# Reading the interface between a minibinder and a PqqD family protein

A tyrosine on one strand of the target, a PqqD family protein from Longimicrobium, lies where two helices and a loop of a 94-residue minibinder meet. Around it, the site spreads over neighboring strands and onto the target's helices.

Target sequence: MTHARPLDATSRIVAAGDQVSTELEGEAVILHLGDGIYYGLNAVGARLWSLLEEPRAVAELRDALVADYEVDAETAERDVIELMDELMERGLVEPATDG

Starting binder: SMLYEFFKQIEDEKIRKFILKMISKVLGRPIEEEDELSEEEIETLKEFLKKQKEYQYEYYKKFIKKKNKLLGSAPYLPESLKKAIEELFKMLSQ

Modelled complex:
């Protein structure tokens, strides 16, 4: 079904279990075991990916970007939501209830 | 063992750990560098690695191009990891 609830700042997300990943030269390489496809994230995405080893709210991911980069909160939140939507569509992250 | 000889030639610890974790998850059991693999396990790994090649490039490029602002383009499969995977496939195919 394509009509999933939109993500917002309170949505909690965690890396899915059916994957193997590593960080090479500051960027993430993620192998999704179900489809056998390698996905890559740039250095900023790799930082978020490392945080998703544990359940995190979108707001926490946003705040991490604002703290480390010259980006405003609105832009950071929008970009986090966009990335999380794409990762969720690929089965690389999943909704979390609570850690 | 076959795995020991393979891993001995890989200097990057992150690549070694990645490949061991991949093998363990594909085979459904913990694998160490010194472990022996059964003929069934070798065939399972060979089939998994063979199928990766059919889908990798097109999905990787599509995903990267769509996410290029703050979170920029993602890397392709790094050459060092690609070479390690290709060598593993060759050894399994001997």
């Amino acid at each position: 079904m394509t009509h999933a609830r939109p993500l917002d700042a309170t949505s909690r997300i965690v890396a899915a279990g059916d994957q193997v990943s590593t960080e090479l030269e500051g960027e993430a390489v993620i192998l999704h075991l179900g489809d056998g496809i390698y996905y890559g994230l740039n250095a900023v995405g790799a930082r978020l990916w490392s945080l998703l080893e544990e359940p995190r709210a979108v707001a926490e991911l946003r705040d991490a970007l604002v703290a480390d980069y010259e980006v405003d909160a609105e832009t950071a939140e929008r970009d986090v939501i966009e990335l999380m939507d794409e990762l969720m569509e690929r089965g690389l992250v999943e909704p979390a209830t609570d850690g | 063992s076959m795995l020991y000889e393979f891993f001995k030639q890989i200097e990057d610890e992150k690549i070694r750990k990645f490949i061991l974790k991949m093998i363990s998850k594909v085979l459904g059991r913990p694998i160490e560098e010194e472990d022996e693999l059964s003929e069934e396990e070798i065939e399972t790994l060979k089939e998994f690695l063979k199928k990766q090649k059919e889908y990798q490039y097109e999905y990787y490029k599509k995903f990267i191009k769509k996410k290029n602002k703050l979170l920029g383009s993602a890397p392709y499969l790094p050459e060092s990891l690609k070479k390690a995977i290709e060598e593993l496939f060759k050894m399994l195919s001997q």

All structures and binding effects described here are computed, not measured. Each step makes one mutation in the parent, the best binder so far, which changes only when a mutation is carried forward.

## The helices around target Tyr38

The first step is Gln52→Trp in binder helix 3, where the glutamine rests against target Gly36 and Tyr38. The predicted complex seems far more loosely bound. Tryptophan keeps both contacts, but binder Gln56 loses its hydrogen bond to the Tyr38 backbone. The bulky ring probably disturbs how the helix sits.

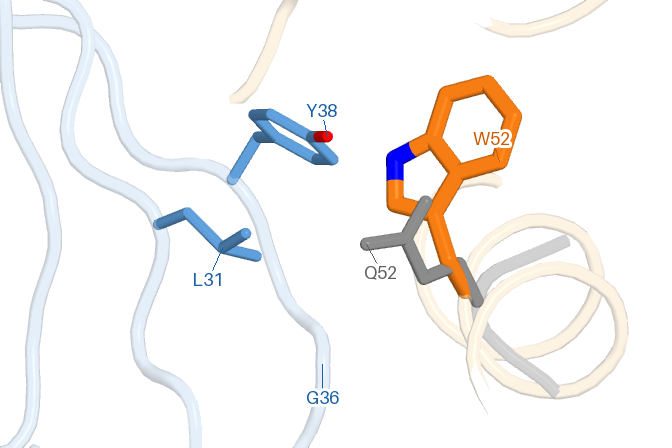
Gln52→Trp beside target Leu31, Gly36 and Tyr38, with the old side chain gray, the new one orange and target residues blue. In every panel, a dashed line is a polar contact in that particular model; the text follows the consensus of the predictions, so the two can differ.

Phe18→Val changes a helix 2 ring that spans target Val20, Ser21, Thr22, Leu31 and Tyr38. Predicted affinity is severely compromised. No reliable binding arrangement emerges, suggesting that valine is too small to anchor the helix across these strands.

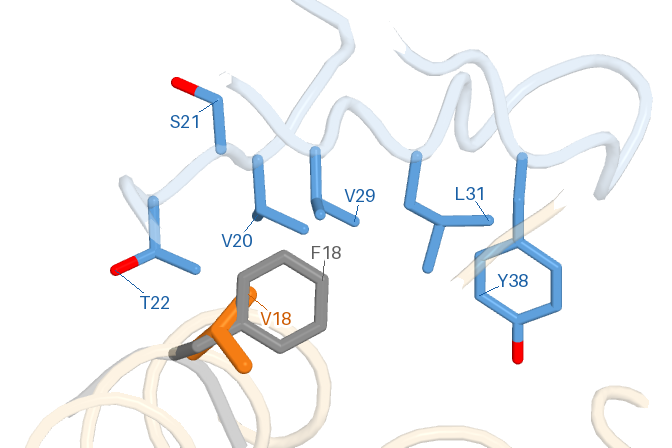
Phe18→Val with target Val20, Ser21, Thr22, Val29, Leu31 and Tyr38.

Tyr59→Phe removes a hydroxyl from a helix 3 ring touching target Ile37. When you put it into the binder, predicted affinity rises. The binder shifts, and the ring now meets target Tyr39, perhaps because it no longer has a polar group to bury. Phe59 is carried forward.

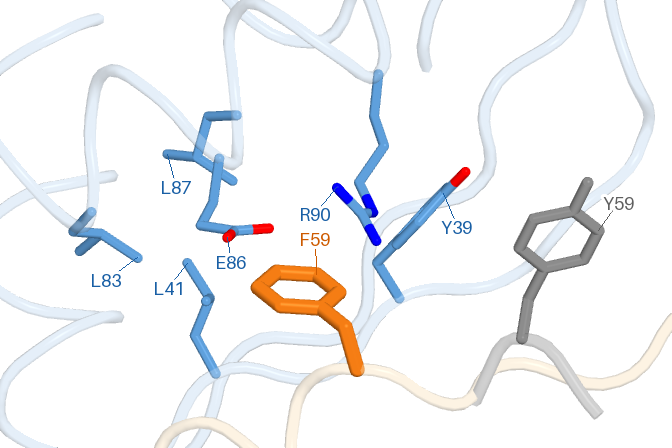
Tyr59→Phe near target Tyr39, Leu41, Glu86 and Arg90, with the old binder laid onto the new pose.

Gln52→Trp returns in this parent, where the glutamine touches target Leu31 and Tyr38 and hydrogen-bonds to the latter. The modelled complex seems much more loosely bound. Tryptophan retains only the packing against Tyr38. In both poses, a slim polar side chain appears to fit better.

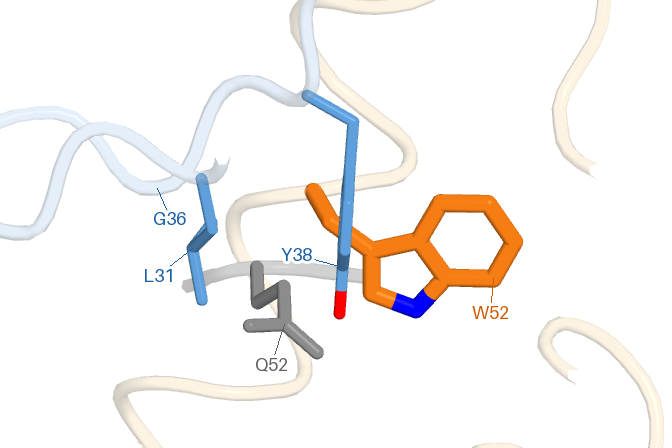
Gln52→Trp with target Leu31, Gly36 and Tyr38.

## The long loop and the patch at target Leu31

Leu71→Phe alters the binder's long loop. This leucine lies against the target's helices in the starting design, but only grazes target Asn42 in the current parent. Predicted affinity is essentially unaltered. Phenylalanine also just grazes Asn42, so its extra surface probably goes unused.

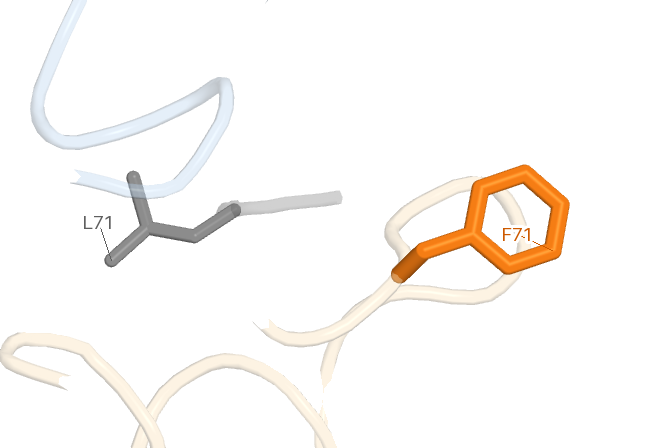
Leu71→Phe, with the old binder laid onto the new pose and no target residue close enough to draw.

Pro75→Lys replaces a loop residue with no lasting target contact. With lysine in place, expected affinity holds. It brushes target Glu27, apparently too lightly for the opposite charges to help.

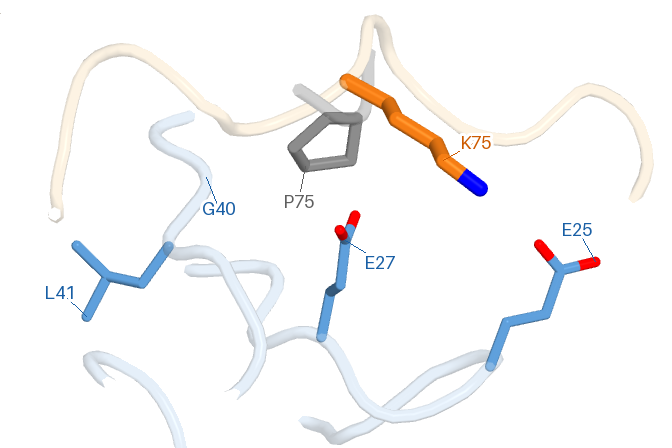
Pro75→Lys with target Glu25, Glu27, Gly40 and Leu41.

Phe48→Asn changes a helix 3 residue lying on target Leu31 and Leu33. The computed complex seems more loosely bound. Asparagine finds no stable partner, the binder shifts, and binder Met22 leaves Leu31. A short polar amide is likely a poor cover for these leucines.

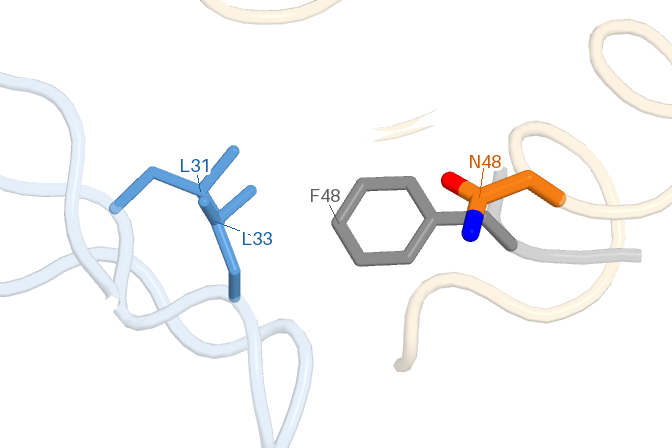
Phe48→Asn with target Leu31 and Leu33.

Ser73→Ile changes a loop residue that only skims target Glu27. Predicted affinity is improved. The binder shifts, and isoleucine settles among target Tyr39, Leu41, Glu86 and Leu87. Binder Gln56 regains its bond to the target Tyr38 backbone, and binder Lys69 forms a salt bridge with Glu86. A hydrophobic anchor plausibly seats the whole loop, and Ile73 joins the parent.

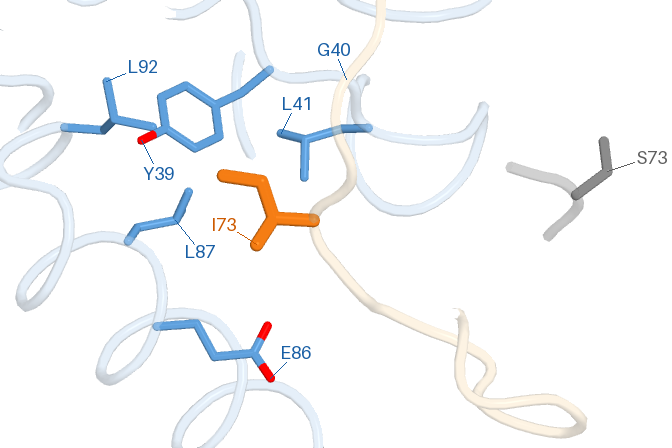
Ser73→Ile among target Tyr39, Leu41, Glu86 and Leu87, with the old binder laid onto the new pose.

## The strand face and its surroundings

Phe18→Leu revisits the ring covering target Val20 through Thr22, Leu31 and Tyr38. When you put leucine here, predicted affinity falls sharply. It keeps the Val20 to Thr22 stretch but misses Leu31 and Tyr38. Together with the valine result, this suggests that the position needs a ring's reach as well as hydrophobicity.

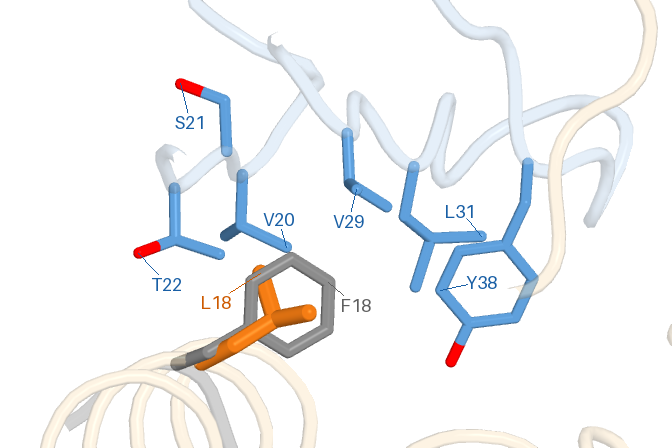
Phe18→Leu with target Val20, Ser21, Thr22, Val29, Leu31 and Tyr38.

Glu87→Lys reverses a charge on binder helix 4, at a position without regular target contact. The modelled complex seems about as tightly bound. Lysine finds no partner either, which probably explains the indifference.

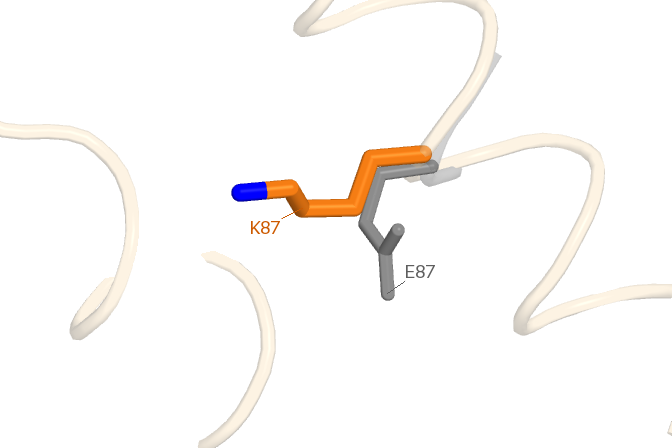
Glu87→Lys, with no target residue near enough to draw.

Lys14→Asn changes a helix 2 residue that touches target Leu24 and hydrogen-bonds to the backbone of target Glu23. Expected affinity is about the same. Asparagine preserves that bond and adds one from its own backbone to target Thr22, so lysine's charge and length appear dispensable.

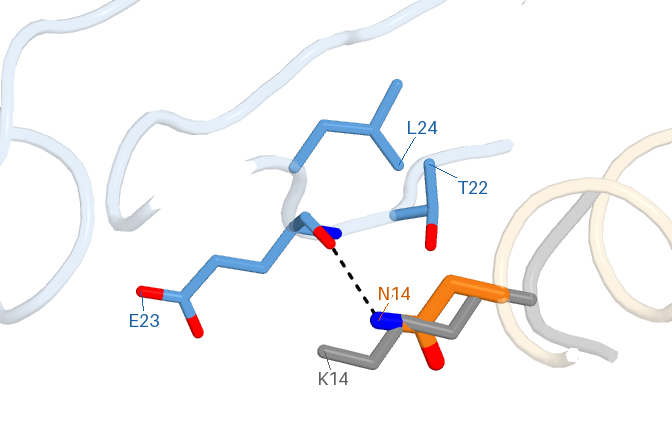
Lys14→Asn with target Thr22, Glu23 and Leu24.

Pro75→Tyr replaces a proline that now lightly brushes target Tyr38. With tyrosine in the binder, predicted affinity falls. The ring reaches target Ile37 and binder Gly72 gains a backbone bond with target Asn42, but binder Phe59 leaves target Tyr39. Since lysine is tolerated in the earlier parent, accommodating the ring may cost more than losing proline.

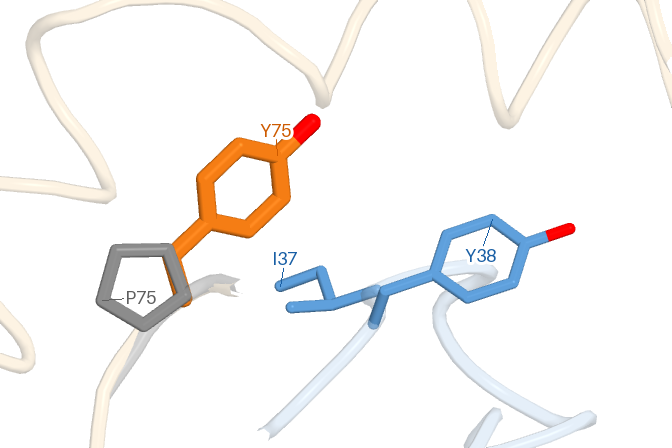
Pro75→Tyr with target Ile37 and Tyr38.

Ile15→Asn alters a helix 2 residue at the fringe of target Leu24. The predicted complex seems more loosely bound. Asparagine stays equally peripheral, while binder Gln52 loses its hydrogen bond to target Tyr38 and binder Leu81 leaves that tyrosine. Direct contacts do not explain the result; isoleucine may support the binder's own packing.

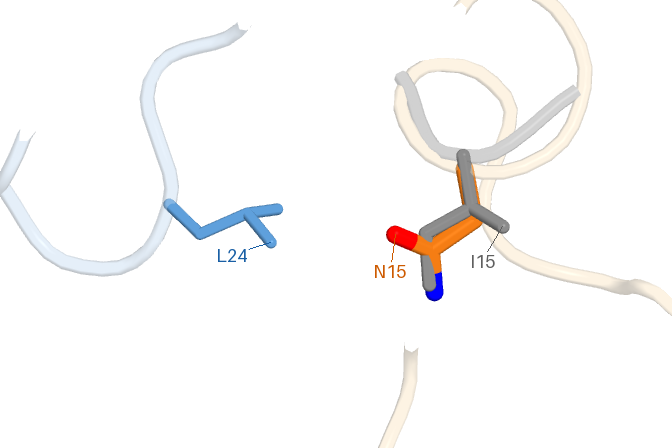
Ile15→Asn beside target Leu24.

Met22→Val shortens a helix 2 side chain resting on target Leu31. Computed affinity is largely unaltered. Valine touches both Leu31 and target Val20, while nearby contacts are traded. A smaller hydrophobic residue seems sufficient.

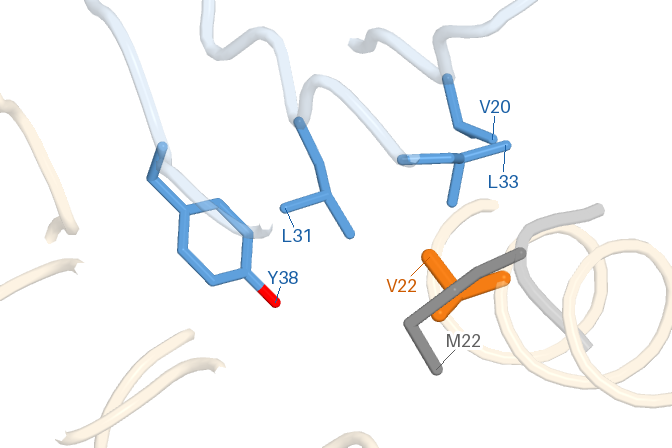
Met22→Val with target Val20, Leu31, Leu33 and Tyr38.

Tyr76→Lys changes a loop residue that hydrogen-bonds to target Glu27, lies against target Val29 and Gly40, and pairs backbones with target Tyr38. When you put lysine here, predicted affinity holds. The backbone pairing and Gly40 contact survive, and a salt bridge to Glu27 may compensate for the missing ring.

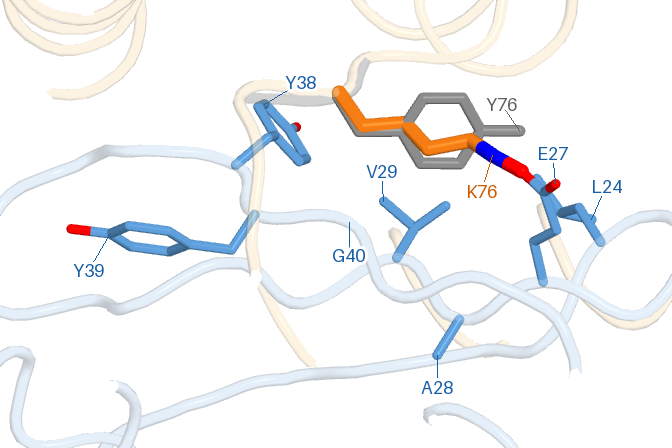
Tyr76→Lys with target Glu27, Val29, Tyr38 and Gly40.

## The helical pocket and the edge at target Leu33

Leu71→Gly removes a side chain that, in this parent, contacts target Val44, Leu48, Asp79, Val80 and Leu83. The modelled complex seems more tightly bound. Glycine only skims target Asn42, but neighboring binder Leu70 occupies the helical pocket. Binder Lys66 gains a salt bridge to target Glu82 as binder Lys69 loses its bridge to target Glu86. Glycine's backbone freedom may let the loop settle with less strain, and Gly71 is carried forward.

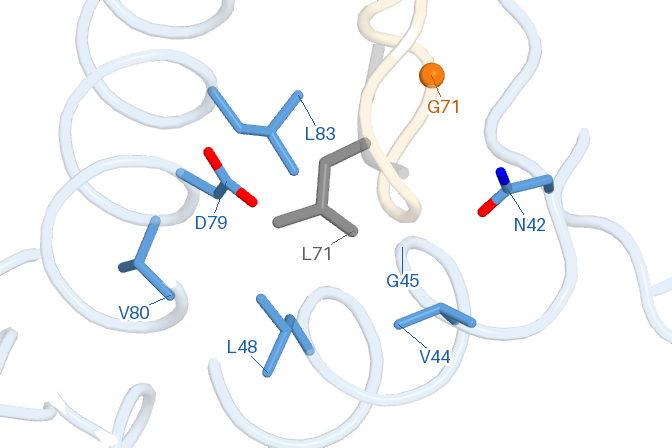
Leu71→Gly with target Asn42, Val44, Leu48, Asp79, Val80 and Leu83.

Lys25→Ser trims a helix 2 side chain that runs along target Val20 and Leu33 and hydrogen-bonds to the backbone of target Gly17. Predicted affinity is compromised. Serine keeps only Leu33, probably being too short to reach the rest.

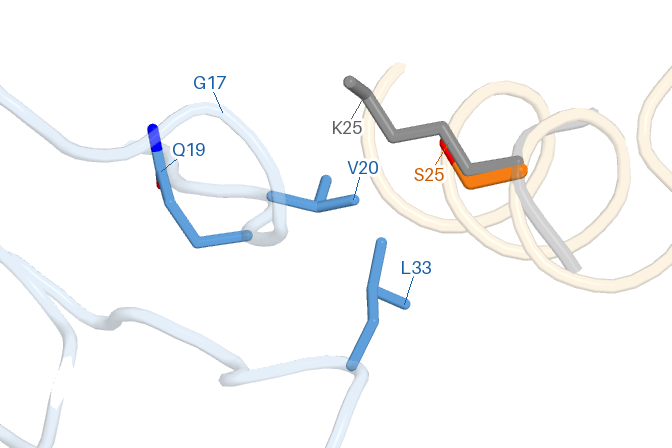
Lys25→Ser with target Gly17, Gln19, Val20 and Leu33.

Leu70→Arg changes the residue lying among target Val44, Leu48, Leu65, Asp79, Val80 and Leu83, with its backbone bonded to target Asn42. With arginine in the binder, predicted affinity falls steeply. It leaves the pocket and merely brushes target Glu82 and Glu86, and binder Lys66 loses its bridge to Glu82. The largely nonpolar pocket likely excludes a charge despite its acidic rim.

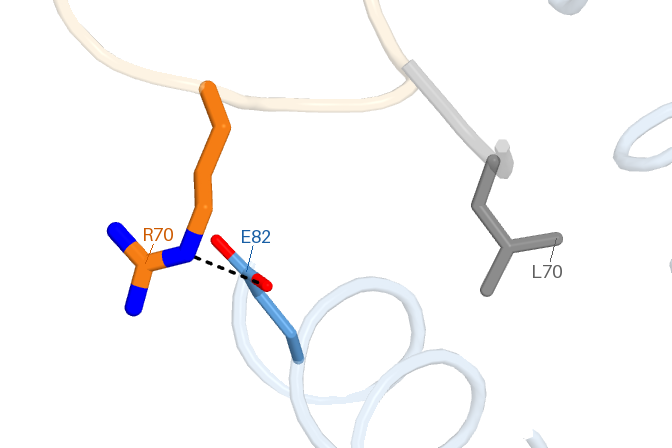
Leu70→Arg near target Glu82, with the old binder laid onto the new pose.

Phe48→Met exchanges the ring on target Leu31 and Leu33 for a flexible hydrophobic chain. The computed complex seems more loosely bound. Methionine misses Leu31 and scarcely reaches Leu33. As asparagine also falls short, the ring's broad, rigid shape probably matters here.

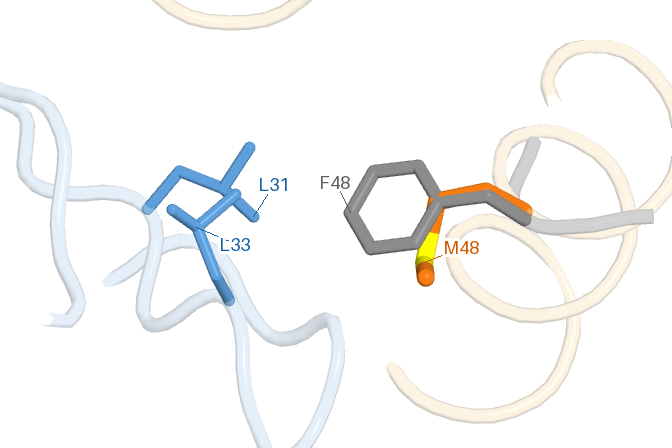
Phe48→Met with target Leu31 and Leu33.

## The whole interface

The best design carries Tyr59→Phe/Leu71→Gly/Ser73→Ile. It is predicted to bind far better than the starting binder, and its interface is modelled with confidence.

Final binder: SMLYEFFKQIEDEKIRKFILKMISKVLGRPIEEEDELSEEEIETLKEFLKKQKEYQYEFYKKFIKKKNKLGGIAPYLPESLKKAIEELFKMLSQ

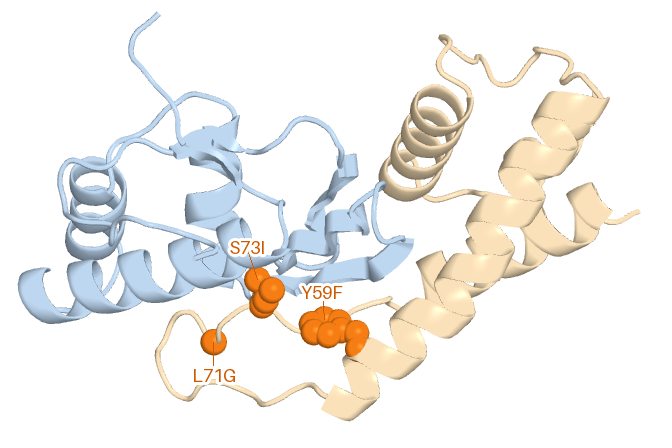
The final complex, with the target pale blue, the binder pale orange and side chains that differ from the start as orange spheres.

On the target's strands, the predictions favor aromatic rings at binder positions 18 and 48, covering the surface around target Leu31. They also favor a slim glutamine at 52 beside target Tyr38, a long lysine at 25, and phenylalanine over tyrosine at 59. Toward the target's helices, they favor a binder loop with hydrophobic anchors at Leu70 and Ile73 and a flexible Gly71 between them.

Binder positions 14, 22, 76 and 87 tolerate the replacements tried. The predictions argue against smaller aliphatic residues at 18, tryptophan at 52 and arginine at 70 most strongly. They also disfavor giving up the ring at 48, or placing asparagine at 15, serine at 25 or tyrosine at 75.